Student: What is the target, and where does the binder sit?

Tutor: It is a DUF4398 domain-containing protein from Pseudomonas, possibly just one domain of it. The binder, a nanobody, is modelled against a largely helical surface that combines a hydrophobic patch with polar and acidic side chains.

Student: Here is the target sequence: MPTKAPVKPLDQRALEAETRASLWLADGNQAREAGRTVKAERCFQKAQFWLDRANLLSDQAERPGPAQ

And the starting nanobody: EVQLVESGGGLVQPGGSLRLSCAASRFKLRTLQTYWVRQAPGKGLEWVSEISKGRGTTKYPDSVKGRFTISRDNAKNTLYLQMNSLRPEDTAVYYCAADISSSSRARETGNFQYRGQGTLVTVSS

Folding the sequences together gives this model.
């Protein structure tokens, strides 16, 4: 079977999603300070998307595995 | 920016109870690490409760354990602090706080990513 690159652990992927959320939040704050309210709202919606994703990944990482 | 608005502070006698509320906008509290913290006059910030994102695991320092209860209503996007058996040393401005990071050291550093303007609780006979 061909060798494949390792899949990142769920908790690492959750931290990456938190980072993306933080970047969108920073972009939204910058847009709000510049008076670009519509852009700011779009950025905050994207930030919440990544927060939701991080929450899902964190929950999956903490779930007990099925009994063997 | 997360907007956090605390309410429910006031004057209460020792042994009394008070319930604080924190209404959040913009972001779902269920996806944030959330806290109640307090600042007594002339002192630094002290965390008094934490509820984790997702599952809602709660934590308390020994100073309030058994007297304070944090809870979260996800449908109302509101955080609560039920304070019972209040003592004069509980007098402080109470803040609702939040942080994106699941690995935050905010309790240790006192540097919370978001914090409301606070609500004053005075416990005095």
């Amino acid at each position: 079977m061909p060798t494949k690159a390792p899949v990142k652990p769920l908790d690492q992927r959750a931290l990456e999603a938190e980072t993306r959320a933080s970047l969108w939040l920073a972009d939204g704050n910058q847009a709000r300070e510049a008076g670009r309210t519509v852009k700011a709202e779009r950025c905050f919606q994207k930030a919440q998307f990544w927060l939701d994703r991080a929450n899902l990944l964190s929950d999956q990482a903490e779930r007990p595995g099925p009994a063997q | 920016e997360v907007q956090l608005v605390e309410s429910g502070g006031g004057l209460v006698q020792p042994g009394g109870s008070l319930r604080l509320s924190c209404a959040a906008s913009r972001f779902k509290l269920r996806t944030l690490q959330t806290y109640w913290v307090r600042q007594a006059p002339g002192k630094g910030l002290e965390w008094v409760s934490e509820i984790s994102k997702g599952r809602g695991t709660t934590k308390y320092p020994d100073s309030v354990k058994g007297r304070f209860t944090i809870s979260r209503d996800n449908a109302k996007n509101t955080l609560y602090l039920q304070m019972n058996s209040l003592r004069p040393e509980d007098t402080a401005v109470y803040y609702c706080a939040a942080d994106i990071s699941s690995s935050s050291r905010a309790r240790e550093t006192g540097n919370f990513q978001y914090r409301g303007q606070g609500t004053l609780v005075t416990v005095s006979s």

How are its mutants judged?

Tutor: Both the structures and the interface score used to compare them come from a prediction model, with nothing measured at the bench. Each mutant is compared with the parent sequence, meaning the best design so far. Numbering is sequential along each chain, rather than by an antibody scheme.

Student: What does p.Thr31Ala do in the binder's CDR1?

Tutor: It is far inferior by the score. Thr31 hydrogen-bonds to target Gln48 and rests against Leu51, Asp52 and Asn55. Alanine lacks both the hydroxyl and the branching methyl, and either loss could matter. The model cannot place this mutant reliably, so its new contacts are unknown and any explanation is an inference.

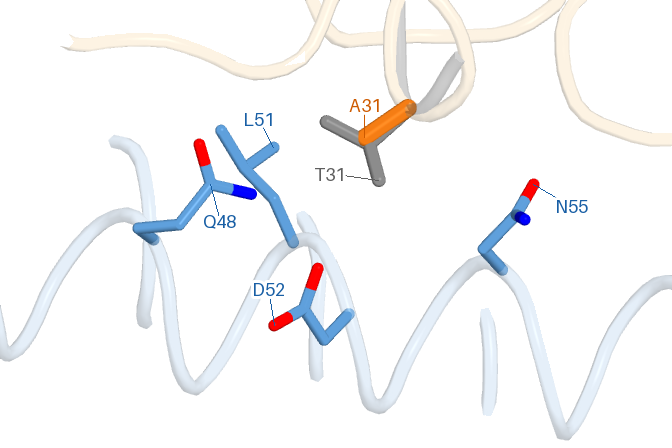
Binder p.Thr31Ala is overlaid on the parent pose, with the old side chain gray, the new one orange, and target Gln48, Leu51, Asp52 and Asn55 blue. In every panel, a dashed line is a polar contact in that particular model; the text follows the consensus of the predictions, so the two can differ.

Student: And p.Arg26Tyr, in the same loop?

Tutor: By the score, that mutant is inferior. Arg26 forms a salt bridge with target Glu41 and lies against Phe44, while the mutant has no dependable pose. Tyrosine could in principle contact an aromatic neighbor, but it has no positive charge to offer the glutamate, which may explain the drop.

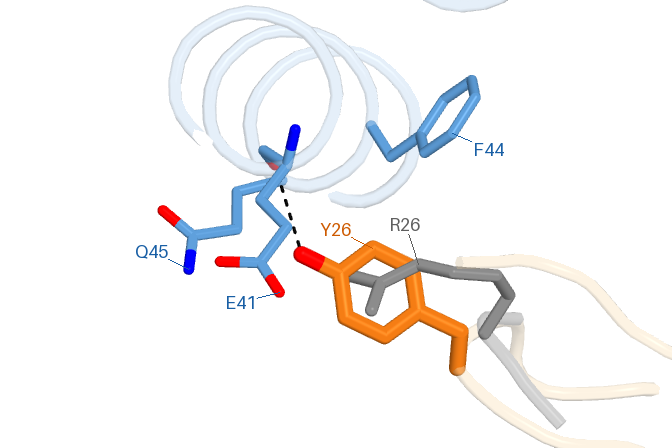
Binder p.Arg26Tyr is shown with target Glu41, Phe44 and Gln45.

Student: How does p.Arg26Leu + p.Thr31Arg fare?

Tutor: It is inferior by a wide margin, and its placement is uncertain. Leucine cannot keep the salt bridge to target Glu41, and arginine may be too long for threonine's place beside target Gln48 and Leu51. The two effects cannot be separated here.

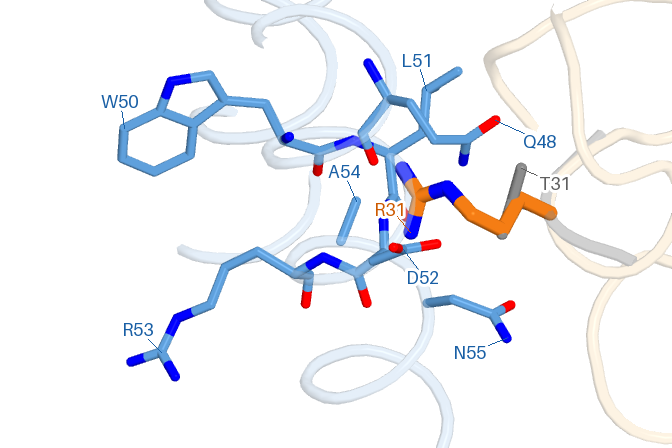
Binder p.Thr31Arg is overlaid on the parent pose near target Gln48, Leu51, Asp52 and Asn55.

Student: What about p.Thr31Tyr + p.Arg55Trp, spanning CDR1 and CDR2?

Tutor: The score rates it far inferior. In the parent sequence, binder Arg55 touches target Glu62 and hydrogen-bonds to its backbone. No trustworthy complex emerges with the two aromatic rings. Crowding at binder position 31 and loss of a positive charge near an acidic stretch are both plausible causes.

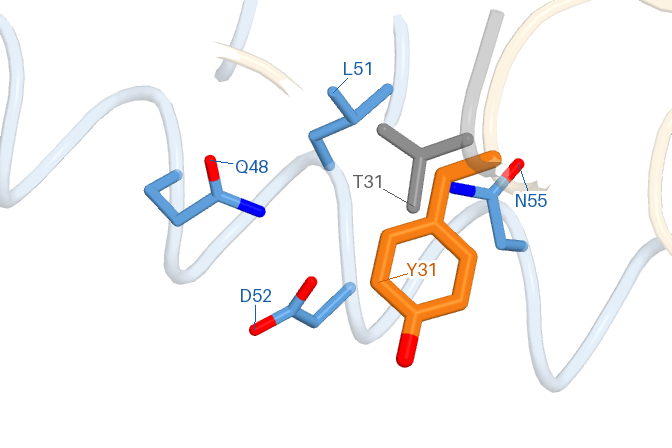
Binder p.Thr31Tyr appears with target Gln48, Leu51, Asp52 and Asn55.

Student: What happens with p.Arg26His + p.Lys28Gln in CDR1?

Tutor: This pair is inferior by the score. Binder Lys28 makes a salt bridge to target Asp52, and it also leans on Gln48 and hydrogen-bonds to it through its own backbone. Glutamine is neutral and histidine mostly so, which probably costs the bridges to both Asp52 and Glu41, though the mutant's pose is too uncertain to show it.

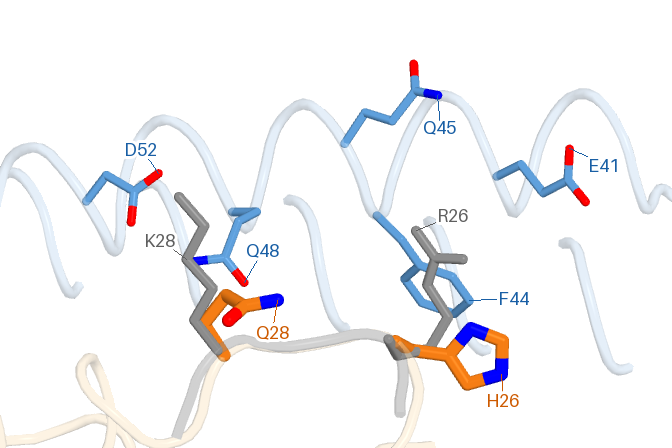
Binder p.Arg26His + p.Lys28Gln is drawn with target Glu41, Phe44, Gln48 and Asp52.

Student: In CDR3, what does p.Ser102Asn do?

Tutor: It is about level with the parent sequence, so it is not carried forward. Ser102 hydrogen-bonds to target Glu18 through both backbone and side chain, whereas asparagine only grazes that residue. The contacts do not explain why losing those bonds costs so little.

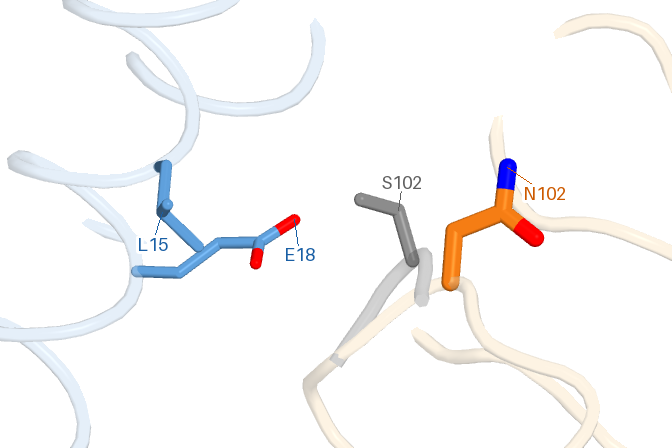
Binder p.Ser102Asn is shown beside target Leu15 and Glu18.

Student: And p.Gly54Lys + p.Ser102Lys?

Tutor: That combination scores as inferior, with no reliable placement. Gly54, in the binder's CDR2, makes a backbone hydrogen bond to target Asn55, and adding a side chain might distort the loop. Lysine at 102 might seem suited to target Glu18, but this pair cannot tell us its individual effect.

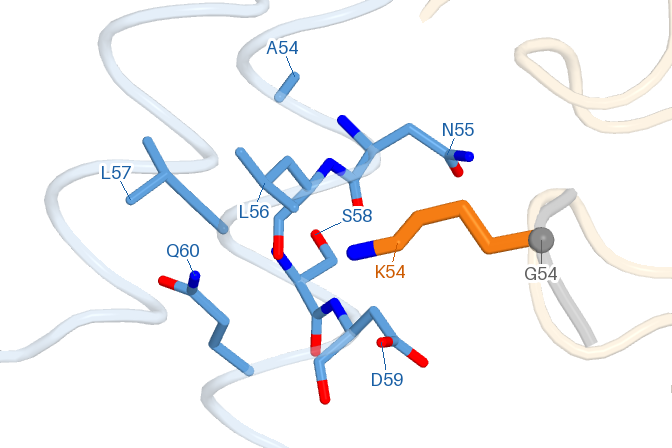
Binder p.Gly54Lys is overlaid on the parent pose near target Ala54, Asn55, Ser58 and Asp59.

Student: How about p.Phe27Asn in CDR1?

Tutor: It is greatly inferior by the score. The Phe27 ring nestles among target Leu25, Phe44, Ala47, Gln48 and Leu51, a mostly nonpolar surface. With asparagine, the model finds no convincing arrangement. A small polar amide is presumably a poor cover for that patch.

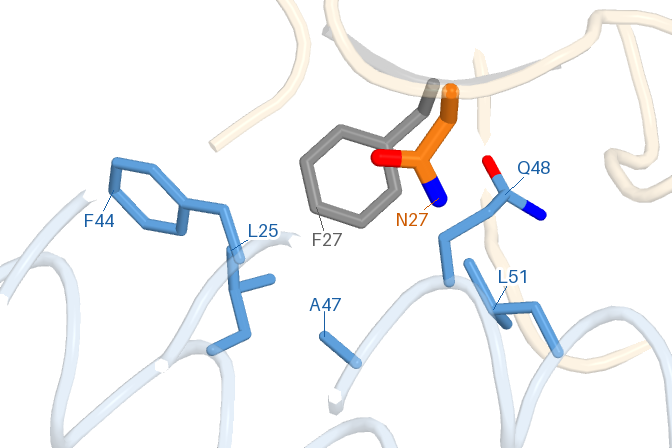
Binder p.Phe27Asn is overlaid on the parent pose among target Leu25, Phe44, Ala47, Gln48 and Leu51.

Student: What does p.Ile100Asn do in CDR3?

Tutor: The mutant is inferior by the score. Ile100 sits against target Glu18, Ser22 and Leu51, while asparagine's contacts cannot be established. The two side chains are broadly similar in size, so the loss of nonpolar surface next to Leu51 is a likely cause.

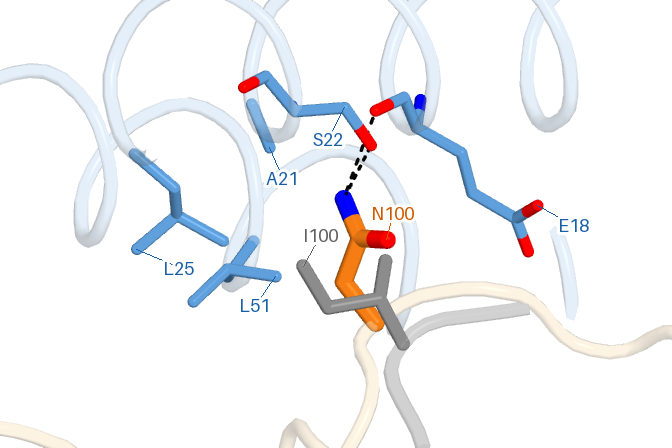
Binder p.Ile100Asn appears with target Glu18, Ala21, Ser22, Leu25 and Leu51.

Student: And p.Thr31His?

Tutor: It comes out far inferior, without a settled pose. Histidine can form hydrogen bonds, but its ring may not fit where threonine meets target Gln48, Leu51 and Asn55. Together with the alanine mutant, this suggests that the position needs both a compact shape and a well-placed polar group.

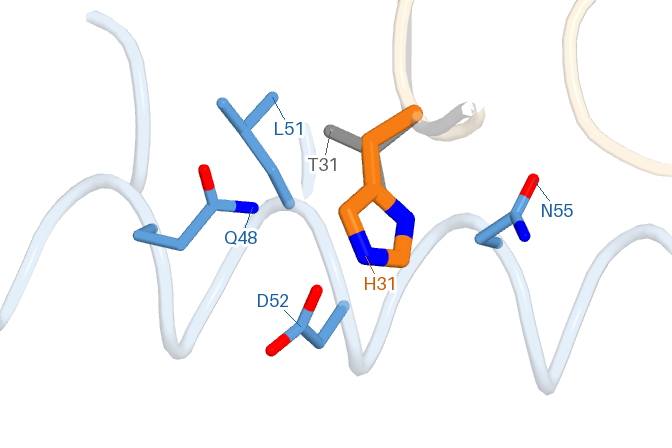
Binder p.Thr31His is overlaid on the parent pose beside target Gln48, Leu51, Asp52 and Asn55.

Student: What comes of p.Lys28Gly + p.Arg55His?

Tutor: By the score it is far inferior, and its contacts are unresolved. Glycine removes the side chain that pairs with target Asp52 and may loosen CDR1. Histidine has less reach and charge than arginine to offer target Glu62. Either replacement, or both, could be responsible.

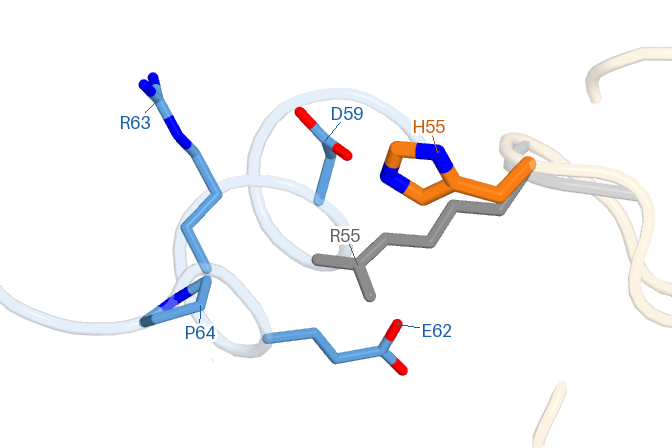
Binder p.Arg55His is overlaid on the parent pose near target Asp59, Glu62, Arg63 and Pro64.

Student: How does p.Arg26Asn + p.Ser103Phe compare?

Tutor: It is inferior to the parent sequence. Ser103, in CDR3, only brushes target Leu15, and no reliable pose shows whether phenylalanine makes more of that contact. Asparagine at 26 gives up the charge facing target Glu41, which fits the earlier results there without isolating the cause.

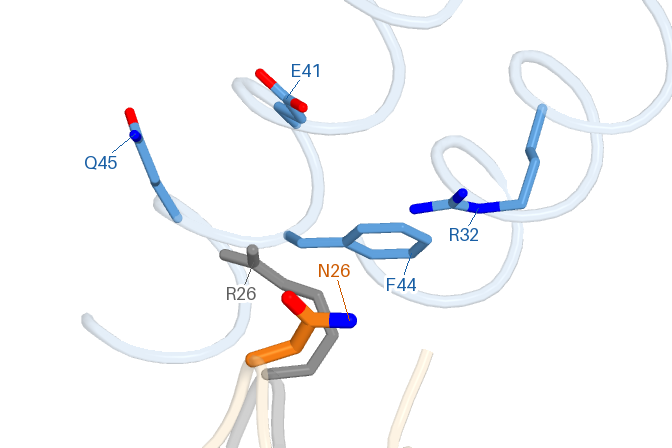
Binder p.Arg26Asn is drawn with target Arg32, Glu41, Phe44 and Gln45.

Student: What about p.Phe27His + p.Thr31Leu?

Tutor: The score puts it as far inferior, and the model is unsure where it sits. Histidine keeps a ring but brings polarity to the patch around target Leu25 and Phe44. Leucine is bulkier than threonine and lacks its hydroxyl for target Gln48. Both positions are sensitive alone, so both may contribute.

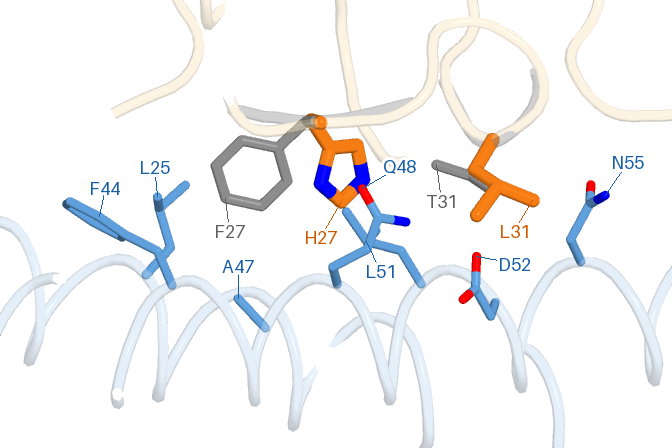
Binder p.Phe27His + p.Thr31Leu is overlaid on the parent pose with target Leu25, Phe44, Gln48, Leu51 and Asn55.

Student: And p.Ser102Gln + p.Tyr114Asn, both in CDR3?

Tutor: This mutant is inferior by the score, with an uncertain pose. Tyr114 lies against target Leu25, which a short polar asparagine would probably cover poorly. The tolerance for asparagine at 102 points toward position 114 as the cause, but glutamine is not tested alone.

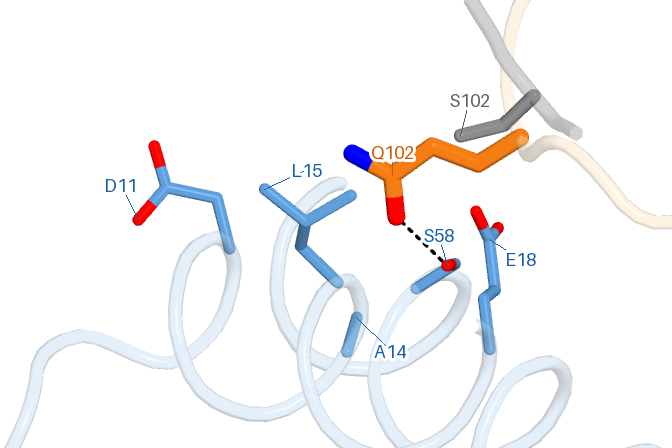
Binder p.Ser102Gln is shown with target Ala14, Leu15, Glu18 and Ser58.

Student: What does p.Arg26Phe + p.Thr31His give?

Tutor: A far inferior score, and no credible complex. Phenylalanine cannot form the salt bridge to target Glu41, but histidine at 31, facing target Gln48, already causes a large drop alone. We therefore learn little about position 26.

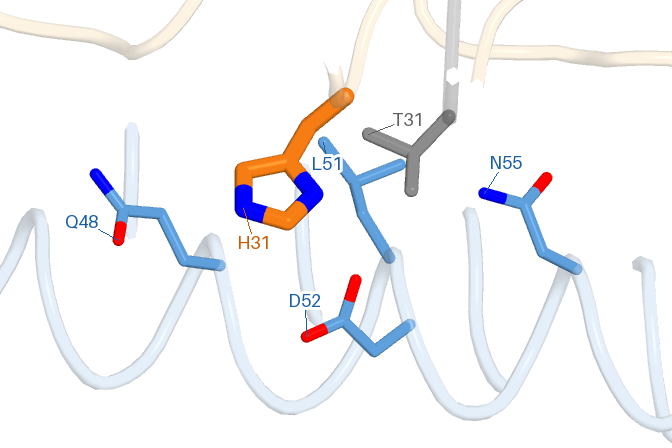
Binder p.Thr31His appears with target Gln48, Leu51, Asp52 and Asn55.

Student: How does p.Ile100Tyr + p.Ser102Asn fare?

Tutor: It is inferior by a large margin. Since the replacement at 102 is about neutral alone, tyrosine is the likelier cause, by itself or in combination. Its ring or hydroxyl may sit badly in isoleucine's place by target Ser22 and Leu51, but there is no firm pose to check.

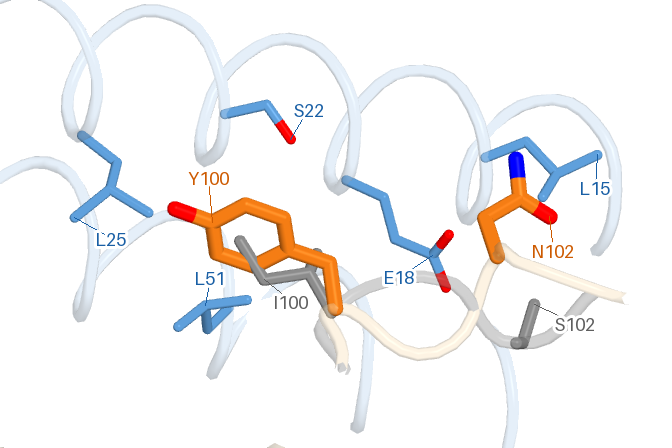
Binder p.Ile100Tyr + p.Ser102Asn is overlaid on the parent pose near target Leu15, Glu18, Ser22, Leu25 and Leu51.

Student: What about p.Lys53Arg + p.Ile100Phe?

Tutor: It is far superior by the score and becomes the parent sequence. In CDR2, binder Lys53 forms a salt bridge with target Glu18. Arginine keeps it, rests on target Ala54, and adds hydrogen bonds to that residue's backbone and to Asn55 and Ser58. Its broad guanidinium group can serve several partners at once.

At binder position 100, phenylalanine keeps the contact with target Leu51 and trades Glu18 and Ser22 for the nonpolar Ala21 and Leu25. The gain comes even though binder Arg26 now lies near target Arg32, another positive charge.

Student: Which replacement accounts for it?

Tutor: Neither is tested alone, so neither can take the credit. The contrast with tyrosine suggests that this patch accepts a ring but not a buried hydroxyl, although the accompanying replacements differ too.

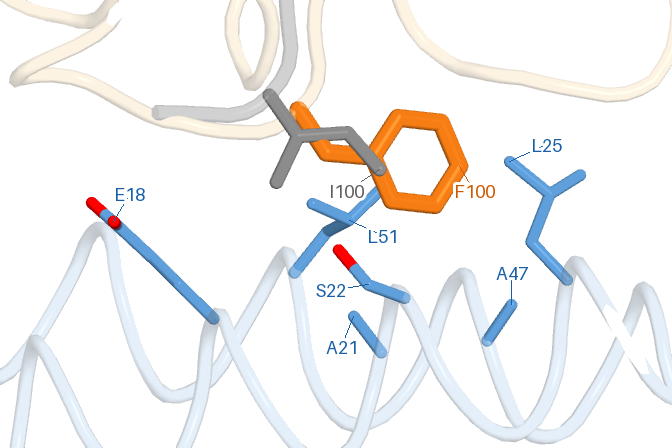
Binder p.Ile100Phe is drawn with target Glu18, Ala21, Ser22, Leu25, Ala47 and Leu51.

Student: And p.Tyr114Phe, on that parent sequence?

Tutor: The score rates it superior, and it is kept. Both rings lie against target Leu25, and binder Phe100 now also touches target Ser22. Removing the hydroxyl may suit the nonpolar surroundings or let CDR3 settle differently, but the contacts change too little to explain the gain fully.

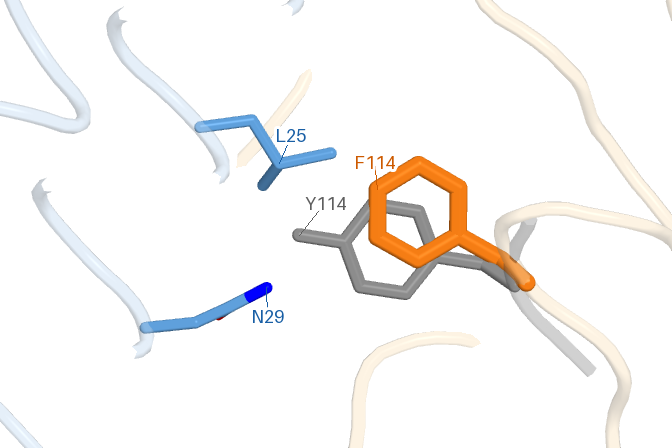
Binder p.Tyr114Phe is shown beside target Leu25 and Asn29.

Student: Which design is best overall?

Tutor: The one carrying p.Lys53Arg + p.Ile100Phe + p.Tyr114Phe. It is far superior to the start by the score, and its interface is predicted with confidence.

Its sequence is: EVQLVESGGGLVQPGGSLRLSCAASRFKLRTLQTYWVRQAPGKGLEWVSEISRGRGTTKYPDSVKGRFTISRDNAKNTLYLQMNSLRPEDTAVYYCAADFSSSSRARETGNFQFRGQGTLVTVSS

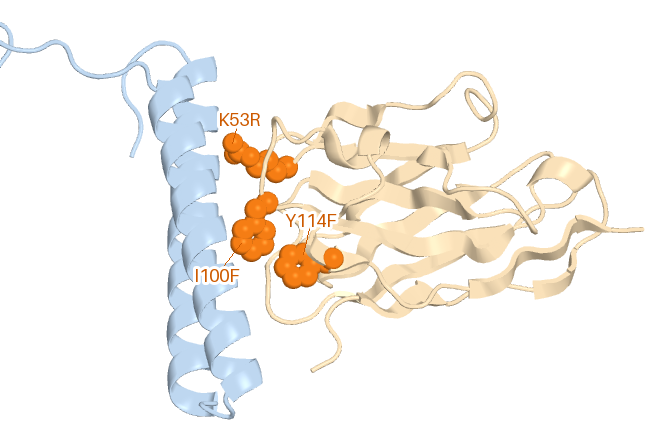
The whole complex shows the target in pale blue and the binder in pale orange, with binder Arg53, Phe100 and Phe114 as orange spheres.

Student: So what does this target want from a binder?

Tutor: The predictions favor nonpolar rings over its hydrophobic patch. Binder Phe27, Phe100 and Phe114 all meet target Leu25 and, with binder Leu32, cover target Ala21, Phe44, Ala47 and Leu51 between them.

Around that patch, they favor long positive side chains facing acidic ones. In the final model, binder Arg26 pairs with target Glu41, Lys28 with Asp52, Arg53 with Glu18, and Arg55 with Asp59 and Glu62. They also favor a compact threonine at binder position 31, hydrogen-bonded to target Gln48. Binder Gly54, Ser102 and Gln113 add hydrogen bonds to target Asn55, Glu18 and Ser22 respectively, though position 102 tolerates asparagine.

The predictions argue against replacing Thr31, since every mutant that does so is far inferior. They also disfavor removing the positive charges, or placing polar groups at binder positions 27, 100 and 114, though some of that evidence comes from paired replacements.